# Nanobody substitutions against a Shewanella DUF2057 protein

The target is a DUF2057 family protein from Shewanella, or possibly one domain of it.

Target sequence: MKNIFTKKTHHILGITFVICSQLYIGTASATTLKTSENLSVVSVNGRSIPSYEKIEVSTEKALIELKYRDNFDTNADDSGNWVTSNSLYLILPFESHKKYELITPTINTEEKARDFIKAPTIQLLVNGHPTGEYKLESQSELFTRMLIGTL

Starting nanobody: QVQLVESGGGLVQTGGSLRLSCAASGRTFSIVGMGWFRQAPGKEREFVSSIMSASGSTFYANSVKGRFTISRDNAKNTVYLQMNSLKAEDTAVYYCAALALNDDPYSPDLFKMYWGQGTQVTVSS

Structure prediction before any mutation:
Amino acid sequence: MKNIFTKKTHHILGITFVICSQLYIGTASATTLKTSENLSVVSVNGRSIPSYEKIEVSTEKALIELKYRDNFDTNADDSGNWVTSNSLYLILPFESHKKYELITPTINTEEKARDFIKAPTIQLLVNGHPTGEYKLESQSELFTRMLIGTL
Amino acid sequence: QVQLVESGGGLVQTGGSLRLSCAASGRTFSIVGMGWFRQAPGKEREFVSSIMSASGSTFYANSVKGRFTISRDNAKNTVYLQMNSLKAEDTAVYYCAALALNDDPYSPDLFKMYWGQGTQVTVSS
């Protein structure tokens, strides 16, 4: 899906200054989404996202399915304790050619992780700049909110 | 652009079982999740269970957890609710719901919820 320039070459003679496409040659970037290491993106608009892939968003709004997962060592017996959430949901608007990041607060204990899961709030960065805080919704909260909005 | 048809309701005794079905048609590719709500007389419609299209993630209201199981058959675009150990308080009209991407160019909303007509479940002692 990247052959935007394949045919152009050969009908644009002598228009070197008009080709603002030179501004795009090295800068044609998609809108991207990444998260804190303790959050993973499970799906976008109902389409599953493999954990190893770079997440590109091509729509002006998207439903993002996330999971929180982190390990907390107790140190008493060197055992690790994993805390994992159910799926969490967020609907975000996306502007073209922007880098979006979802950042959890500092969660350095198992207790803080369980508290986070009860009322998960994350910070949104756009091109590295904080823009606000957002609540992540459970499946039931998502469906219930849509009930109110569609009735 | 999504139609939902429920079936499988009826009268059952306490402790019994029923299986509800909800068949989706139309623009089913736009569905991101499906679920069940219920409404008892004089009460507001409440969430029962849901299943997400991509992950298959399921969620249950506390009142039905361990007794109800939601599942889907992707080939038939159908979601099922297996209801076991039914109690009198489970008596309600059960509504299938589908959360879908909205394809109406005149709507500002990205998502829309579609509803079935409902199926009555009555649990008697």

The site on the target combines a largely hydrophobic helical face (Gln139 to Thr150), neighbouring strands bearing Lys61, Leu63, Glu65, Tyr89 and Ile91, and loops at Asn45 to Ser48 and around Ser87. The nanobody meets it with all three CDRs and part of its framework.

All structures and binding effects here come from a prediction model, not from experiments. Numbering is sequential along each chain and follows no antibody scheme. Each design makes substitutions in the parent, the best binder so far.

## 1. Asp109Glu

If Asp109Glu is made, the binder is predicted to bind about equally well. In CDR3, Asp109 has no consistent target contact, and the longer glutamate only grazes target Lys61, apparently too little for the opposite charges to help. The starting nanobody remains the parent.

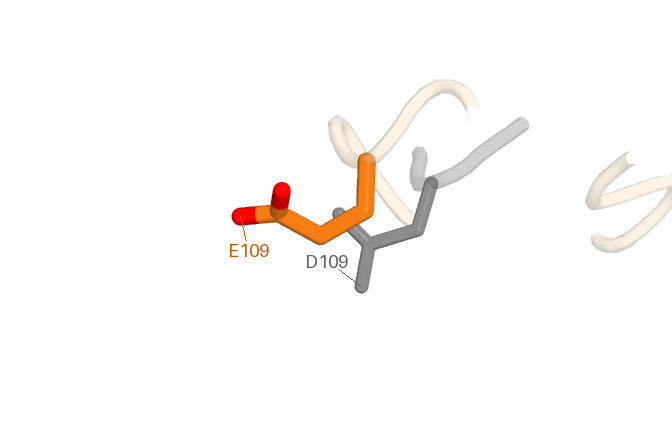
Asp109Glu, with no target residue near enough to draw; close-ups show old side chains in gray, new ones in orange and target residues in blue. Only one of the repeated predictions is pictured each time, with dashes for its possible hydrogen bonds; the text counts only contacts that most of the models share.

## 2. Met52His and Ser57Tyr

In this binder, Met52His with Ser57Tyr sharply reduces predicted binding. In the parent's CDR2, Met52 lies against target Tyr89, Gln139 and Phe143, while Ser57 hydrogen-bonds to target Ser87 and Gln139. The variant cannot be placed reliably on the target. Either a polar histidine or a bulky tyrosine could be responsible, and both are dropped.

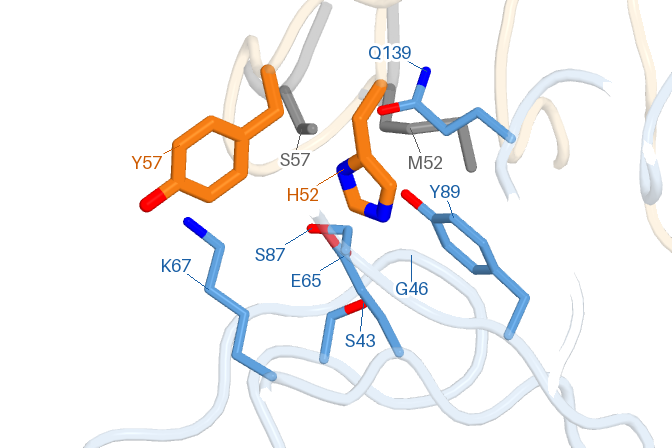
Met52His and Ser57Tyr laid onto the parent's pose, near target Glu65, Ser87, Tyr89 and Gln139.

## 3. Ser55Thr and Ser57Asn

Ser55Thr with Ser57Asn is worth a look, because it improves predicted binding. In CDR2, Thr55 keeps serine's hydrogen bond to target Glu65 and adds packing there, plausibly through its methyl group. Asn57 keeps the bonds to target Ser87 and Gln139 and also reaches Glu65. The two contributions cannot be separated, and the pair becomes the parent.

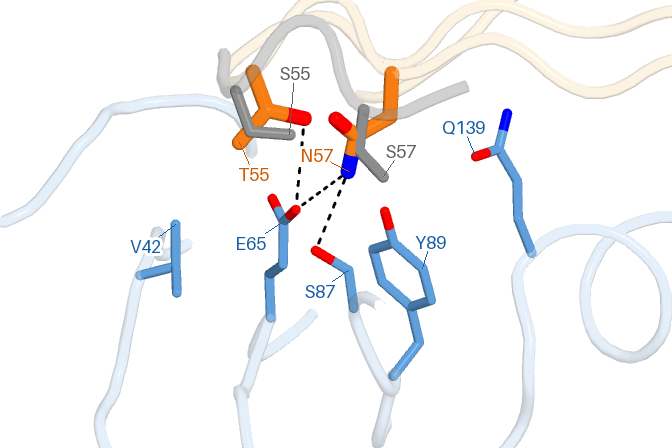
Ser55Thr and Ser57Asn beside target Val42, Glu65, Ser87 and Gln139.

## 4. Asn57Val and Phe111Leu

If Asn57Val and Phe111Leu are made, predicted binding stays about the same. Valine cannot form asparagine's side-chain hydrogen bonds to target Glu65 and Ser87, leaving the backbone bond to Gln139. In CDR3, Leu111 trades target Ala62 for Met146 while keeping Leu63 and Ile91. A loss and a gain may be cancelling. The parent is unchanged.

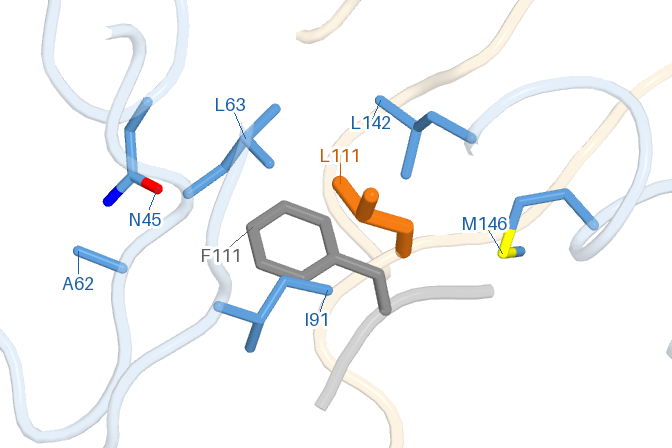
Phe111Leu among target Ala62, Leu63, Ile91 and Met146.

## 5. Asn102Asp and Pro105Tyr

In this binder, Asn102Asp with Pro105Tyr reduces predicted binding. Asp102 preserves the backbone hydrogen bond to target Lys61, and neither proline nor tyrosine at 105 engages the target consistently. The contacts do not explain the decline, though added charge or the loss of a rigid proline might unsettle CDR3. Neither is kept.

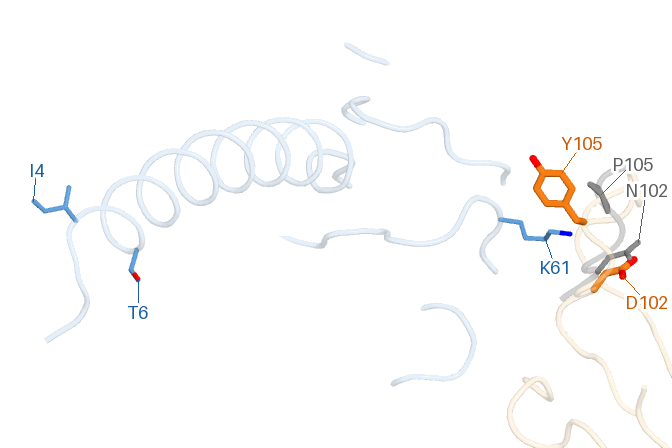
Asn102Asp and Pro105Tyr, with target Ile4, Thr6 and Lys61.

## 6. Met34Val

Met34Val is worth a look, because it impairs predicted binding. Both side chains at this CDR1 position only brush target Phe143, but binder Met113 loses its contact with that ring. Position 34 usually faces the nanobody core, so a shorter residue may disturb the interface indirectly. Met34 stays.

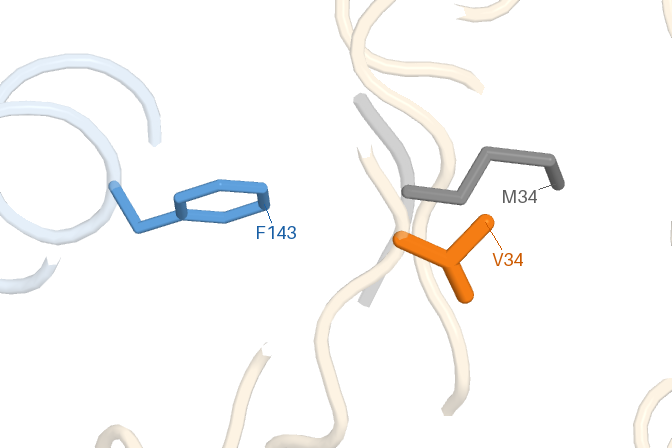
Met34Val near target Phe143.

## 7. Leu110Val

If Leu110Val is made, the binder is predicted to bind worse. In CDR3, Leu110 spans target Lys61, Ile91, Leu92 and Pro93, whereas valine retains only Lys61. It seems too short to cover this hydrophobic patch, so Leu110 stays.

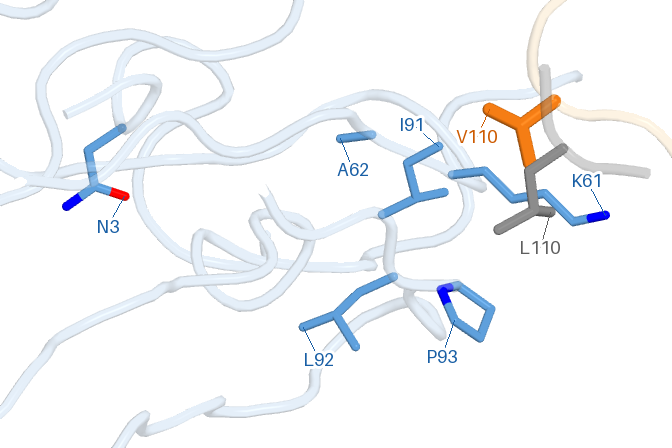
Leu110Val beside target Lys61, Ile91, Leu92 and Pro93.

## 8. Phe111Leu

In this binder, Phe111Leu alone boosts predicted binding. Leucine again gives up target Ala62, keeps Leu63 and Ile91, and reaches Met146. Binder Leu110 gains target Ala62 and Leu63, although CDR2 loses some contact with target Glu65. A flexible aliphatic chain may fit between strands and helix better than a flat ring.

This design becomes the parent. It differs from design 4 only at position 57, suggesting that valine offset the benefit there.

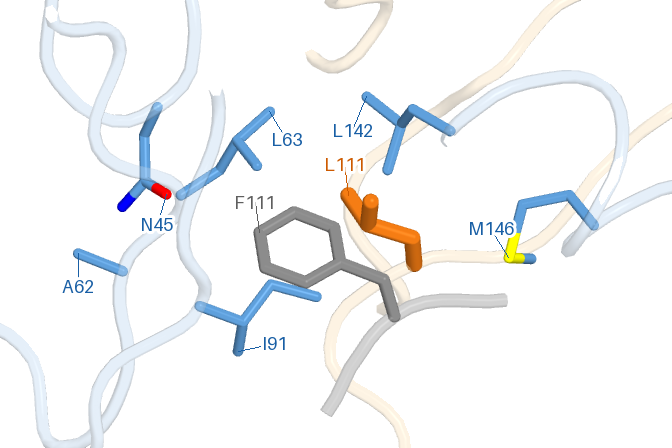
Phe111Leu with target Ala62, Leu63, Ile91 and Met146.

## 9. Ser50Ala and Leu110Ile

Ser50Ala with Leu110Ile is worth a look, because it severely impairs predicted binding. In CDR2, Ala50 still touches target Phe143 but loses serine's hydrogen bonding to Gln139. Ile110 keeps target Lys61 and Ile91 but releases Ala62 and Leu63. The missing hydroxyl, the branching near the backbone, or both could be at fault. Both are discarded.

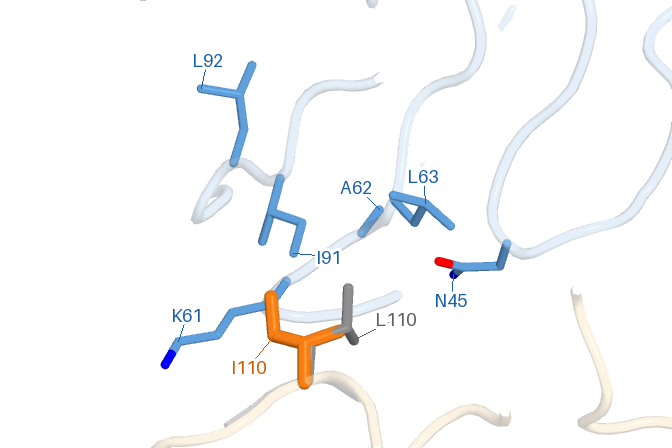
Leu110Ile beside target Lys61, Ala62, Leu63 and Ile91.

## 10. Asn57Ala

If Asn57Ala is made, the binder is predicted to bind better. Alanine gives up the hydrogen bond to target Ser87 and keeps the backbone bond to Gln139. Binder Thr55 regains packing against target Glu65, while binder Phe37 and Phe59 gain target Thr144 and Ser138, respectively. A small side chain may let CDR2 settle closer, outweighing the lost bond. This design becomes the parent.

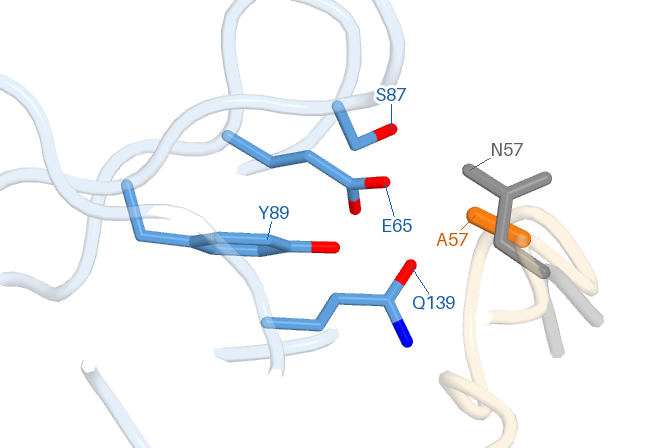
Asn57Ala near target Glu65, Ser87, Tyr89 and Gln139.

## 11. Val32Arg

In this binder, Val32Arg reduces predicted binding. In CDR1, Val32 rests against target Gly46 and Leu63. Arginine instead lies along target Asn45 and hydrogen-bonds to its backbone, while binder Leu101 loses contact with that residue. The polar bond apparently cannot replace compact hydrophobic packing, so Val32 stays.

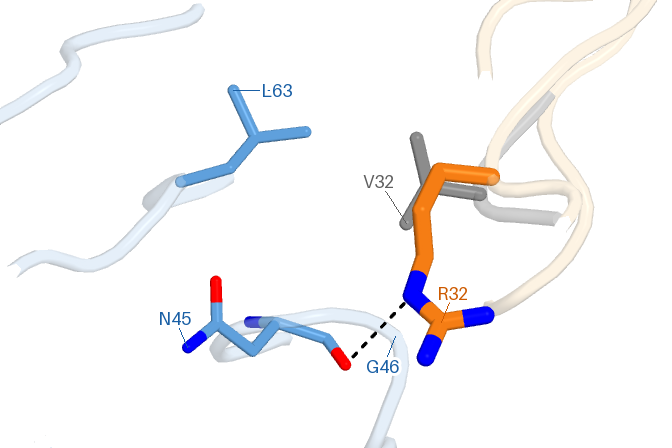
Val32Arg beside target Asn45, Gly46 and Leu63.

## 12. Asp109Tyr

Asp109Tyr is worth a look, because it barely moves predicted binding. Tyrosine reaches target Thr150 and Leu151, where aspartate had no lasting contact. These residues form the end of the target chain and may be too mobile to offer much. Asp109 stays.

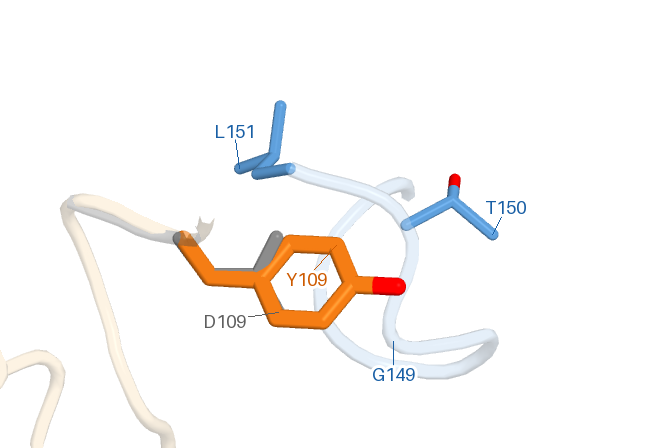
Asp109Tyr near target Gly149, Thr150 and Leu151.

## 13. Leu99Trp

If Leu99Trp is made, the binder is predicted to bind far worse. In CDR3, Leu99 fits against target Leu142, Phe143 and Met146. Tryptophan loses Leu142, binder Phe37 loses target Phe143 and Thr144, and binder Leu111 loses target Leu63. The large indole probably pushes the surfaces apart. Leu99 stays.

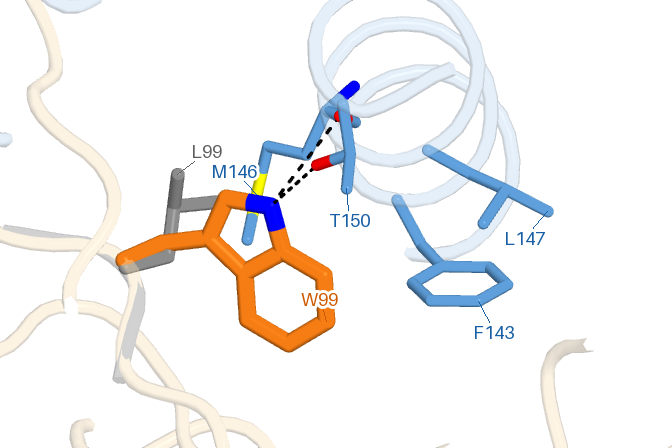
Leu99Trp near target Phe143, Met146, Leu147 and Thr150, with the parent laid onto the new pose.

## 14. Phe29Asp and Asp109Tyr

In this binder, Phe29Asp with Asp109Tyr leaves predicted binding essentially unaltered. In CDR1, the backbone hydrogen bond from Phe29 to target Arg47 gives way to a glancing contact, despite aspartate's complementary charge. Tyr109 again meets target Thr150 and Leu151. Both positions appear peripheral, and the parent stands.

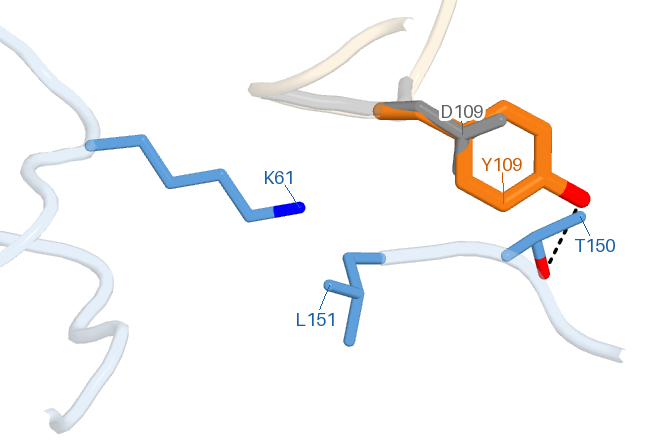
Asp109Tyr with target Lys61, Thr150 and Leu151.

## 15. Asp103Tyr and Asp109Tyr

Asp103Tyr with Asp109Tyr is worth a look, because it greatly impairs predicted binding. Position 103 in CDR3 has no regular target contact before or after. Tyr109 now lies against target Thr59, and binder Phe37, Arg45 and Phe59 lose target Thr144, Leu147 and Ser138, respectively. Asp109Tyr alone was neutral, so Asp103Tyr or the combination may shift the loop and pose. Neither is kept.

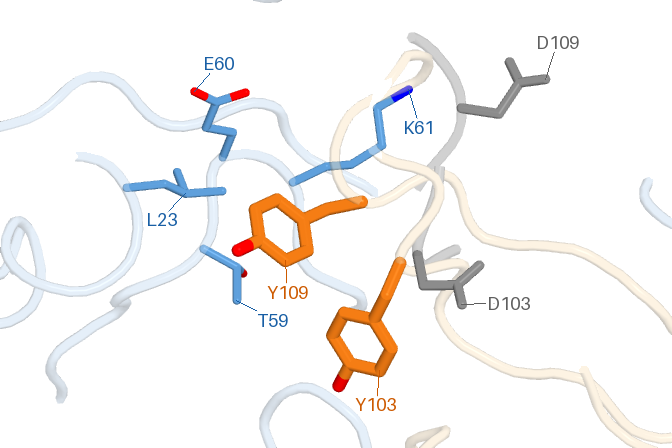
Asp103Tyr and Asp109Tyr with target Thr59, Glu60 and Lys61, the parent laid onto the new pose.

## 16. Ala57Ile

If Ala57Ile is made, the binder is predicted to bind much worse. Isoleucine keeps the backbone bond to target Gln139 and adds contact with Ser87, but binder Phe59 loses target Ser138. As with valine, a branched hydrophobic side chain seems ill suited to this tight, polar spot. Ala57 stays.

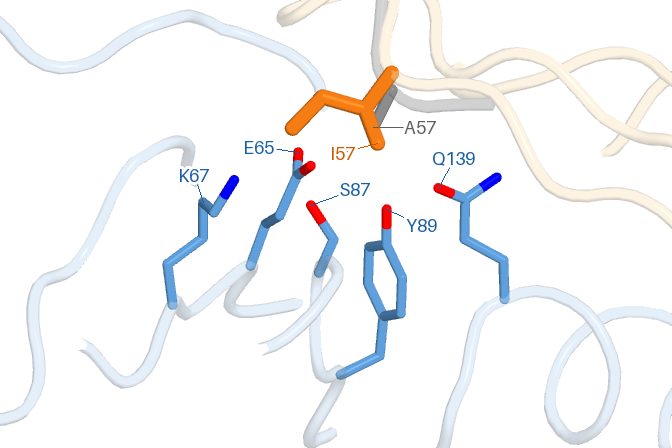
Ala57Ile among target Glu65, Lys67, Ser87, Tyr89 and Gln139.

## 17. Asp103Tyr and Pro108Ser

In this binder, Asp103Tyr with Pro108Ser makes little difference to predicted binding. Tyr103 again finds no stable partner, and Ser108 keeps proline's backbone hydrogen bond to target Lys61, which needs no particular side chain. Tyr103 is tolerated here, so the loss in design 15 may reflect its pairing with Tyr109. The parent stands.

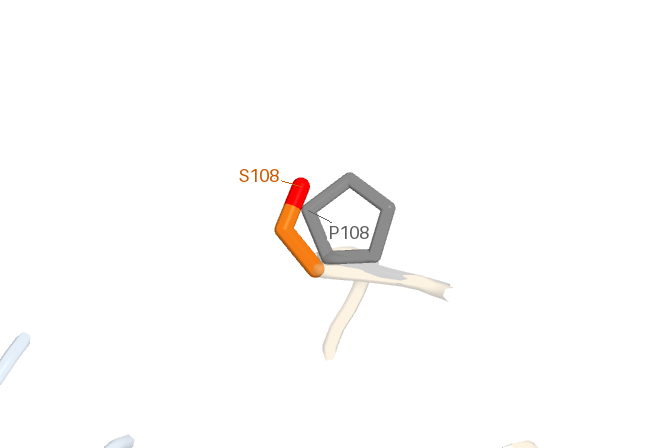
Pro108Ser, with no target residue near enough to draw.

## 18. Gly35Trp

Gly35Trp is worth a look, because it drastically impairs predicted binding. Gly35 in CDR1 makes only faint contact with target Phe143, and with tryptophan no reliable binding arrangement emerges. Glycine probably leaves room for the target's ring, which an indole would obstruct. Gly35 stays.

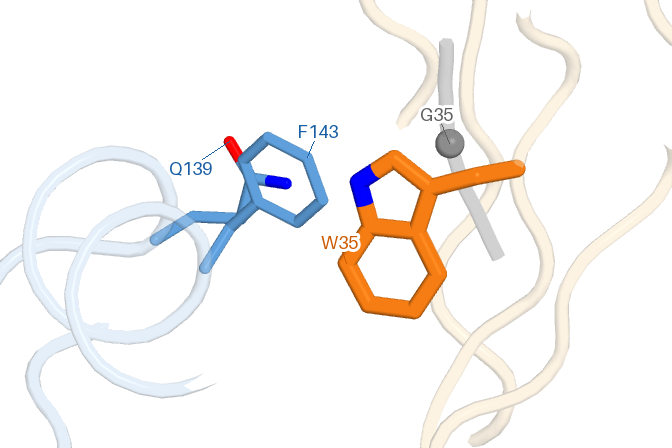
Gly35Trp near target Gln139 and Phe143.

## The resulting binder and what the target favors

The best overall is design 10, which carries Ser55Thr, Ser57Ala and Phe111Leu relative to the start. It is predicted to bind far better than the starting nanobody, with a confidently modelled interface.

Final sequence: QVQLVESGGGLVQTGGSLRLSCAASGRTFSIVGMGWFRQAPGKEREFVSSIMSATGATFYANSVKGRFTISRDNAKNTVYLQMNSLKAEDTAVYYCAALALNDDPYSPDLLKMYWGQGTQVTVSS

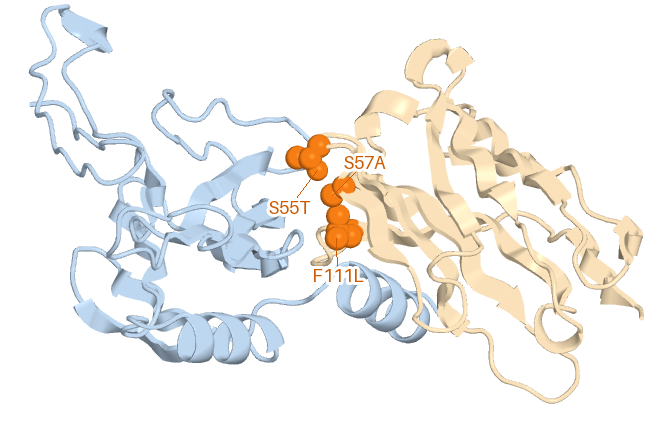
The final complex, with the target in pale blue, the binder in pale orange and side chains that differ from the start as orange spheres.

The predictions favor a close hydrophobic fit around target Phe143, Met146 and Leu147, supplied by binder Phe37, Phe47, Met52, Leu99, Met113 and Trp115. Glycine at binder position 35 and leucine at 99 appear to leave the helix the room it needs, and Met34 seems to provide indirect support. Against target Leu63 and Ile91, the predictions favor leucines at binder positions 110 and 111, with compact Val32 beside Leu63.

On the polar side, they favor hydroxyls at binder positions 50 and 55, facing target Gln139 and Glu65, although neither was tested alone. Binder position 57 does best with a small alanine, bonding to target Gln139 through its backbone.

The predictions argue against bulk at binder positions 35, 57 and 99, arginine at 32, valine at 34 or 110, and paired tyrosines at 103 and 109. Extra contacts at the rim bring no predicted gain in these designs, so preserving the central fit comes first.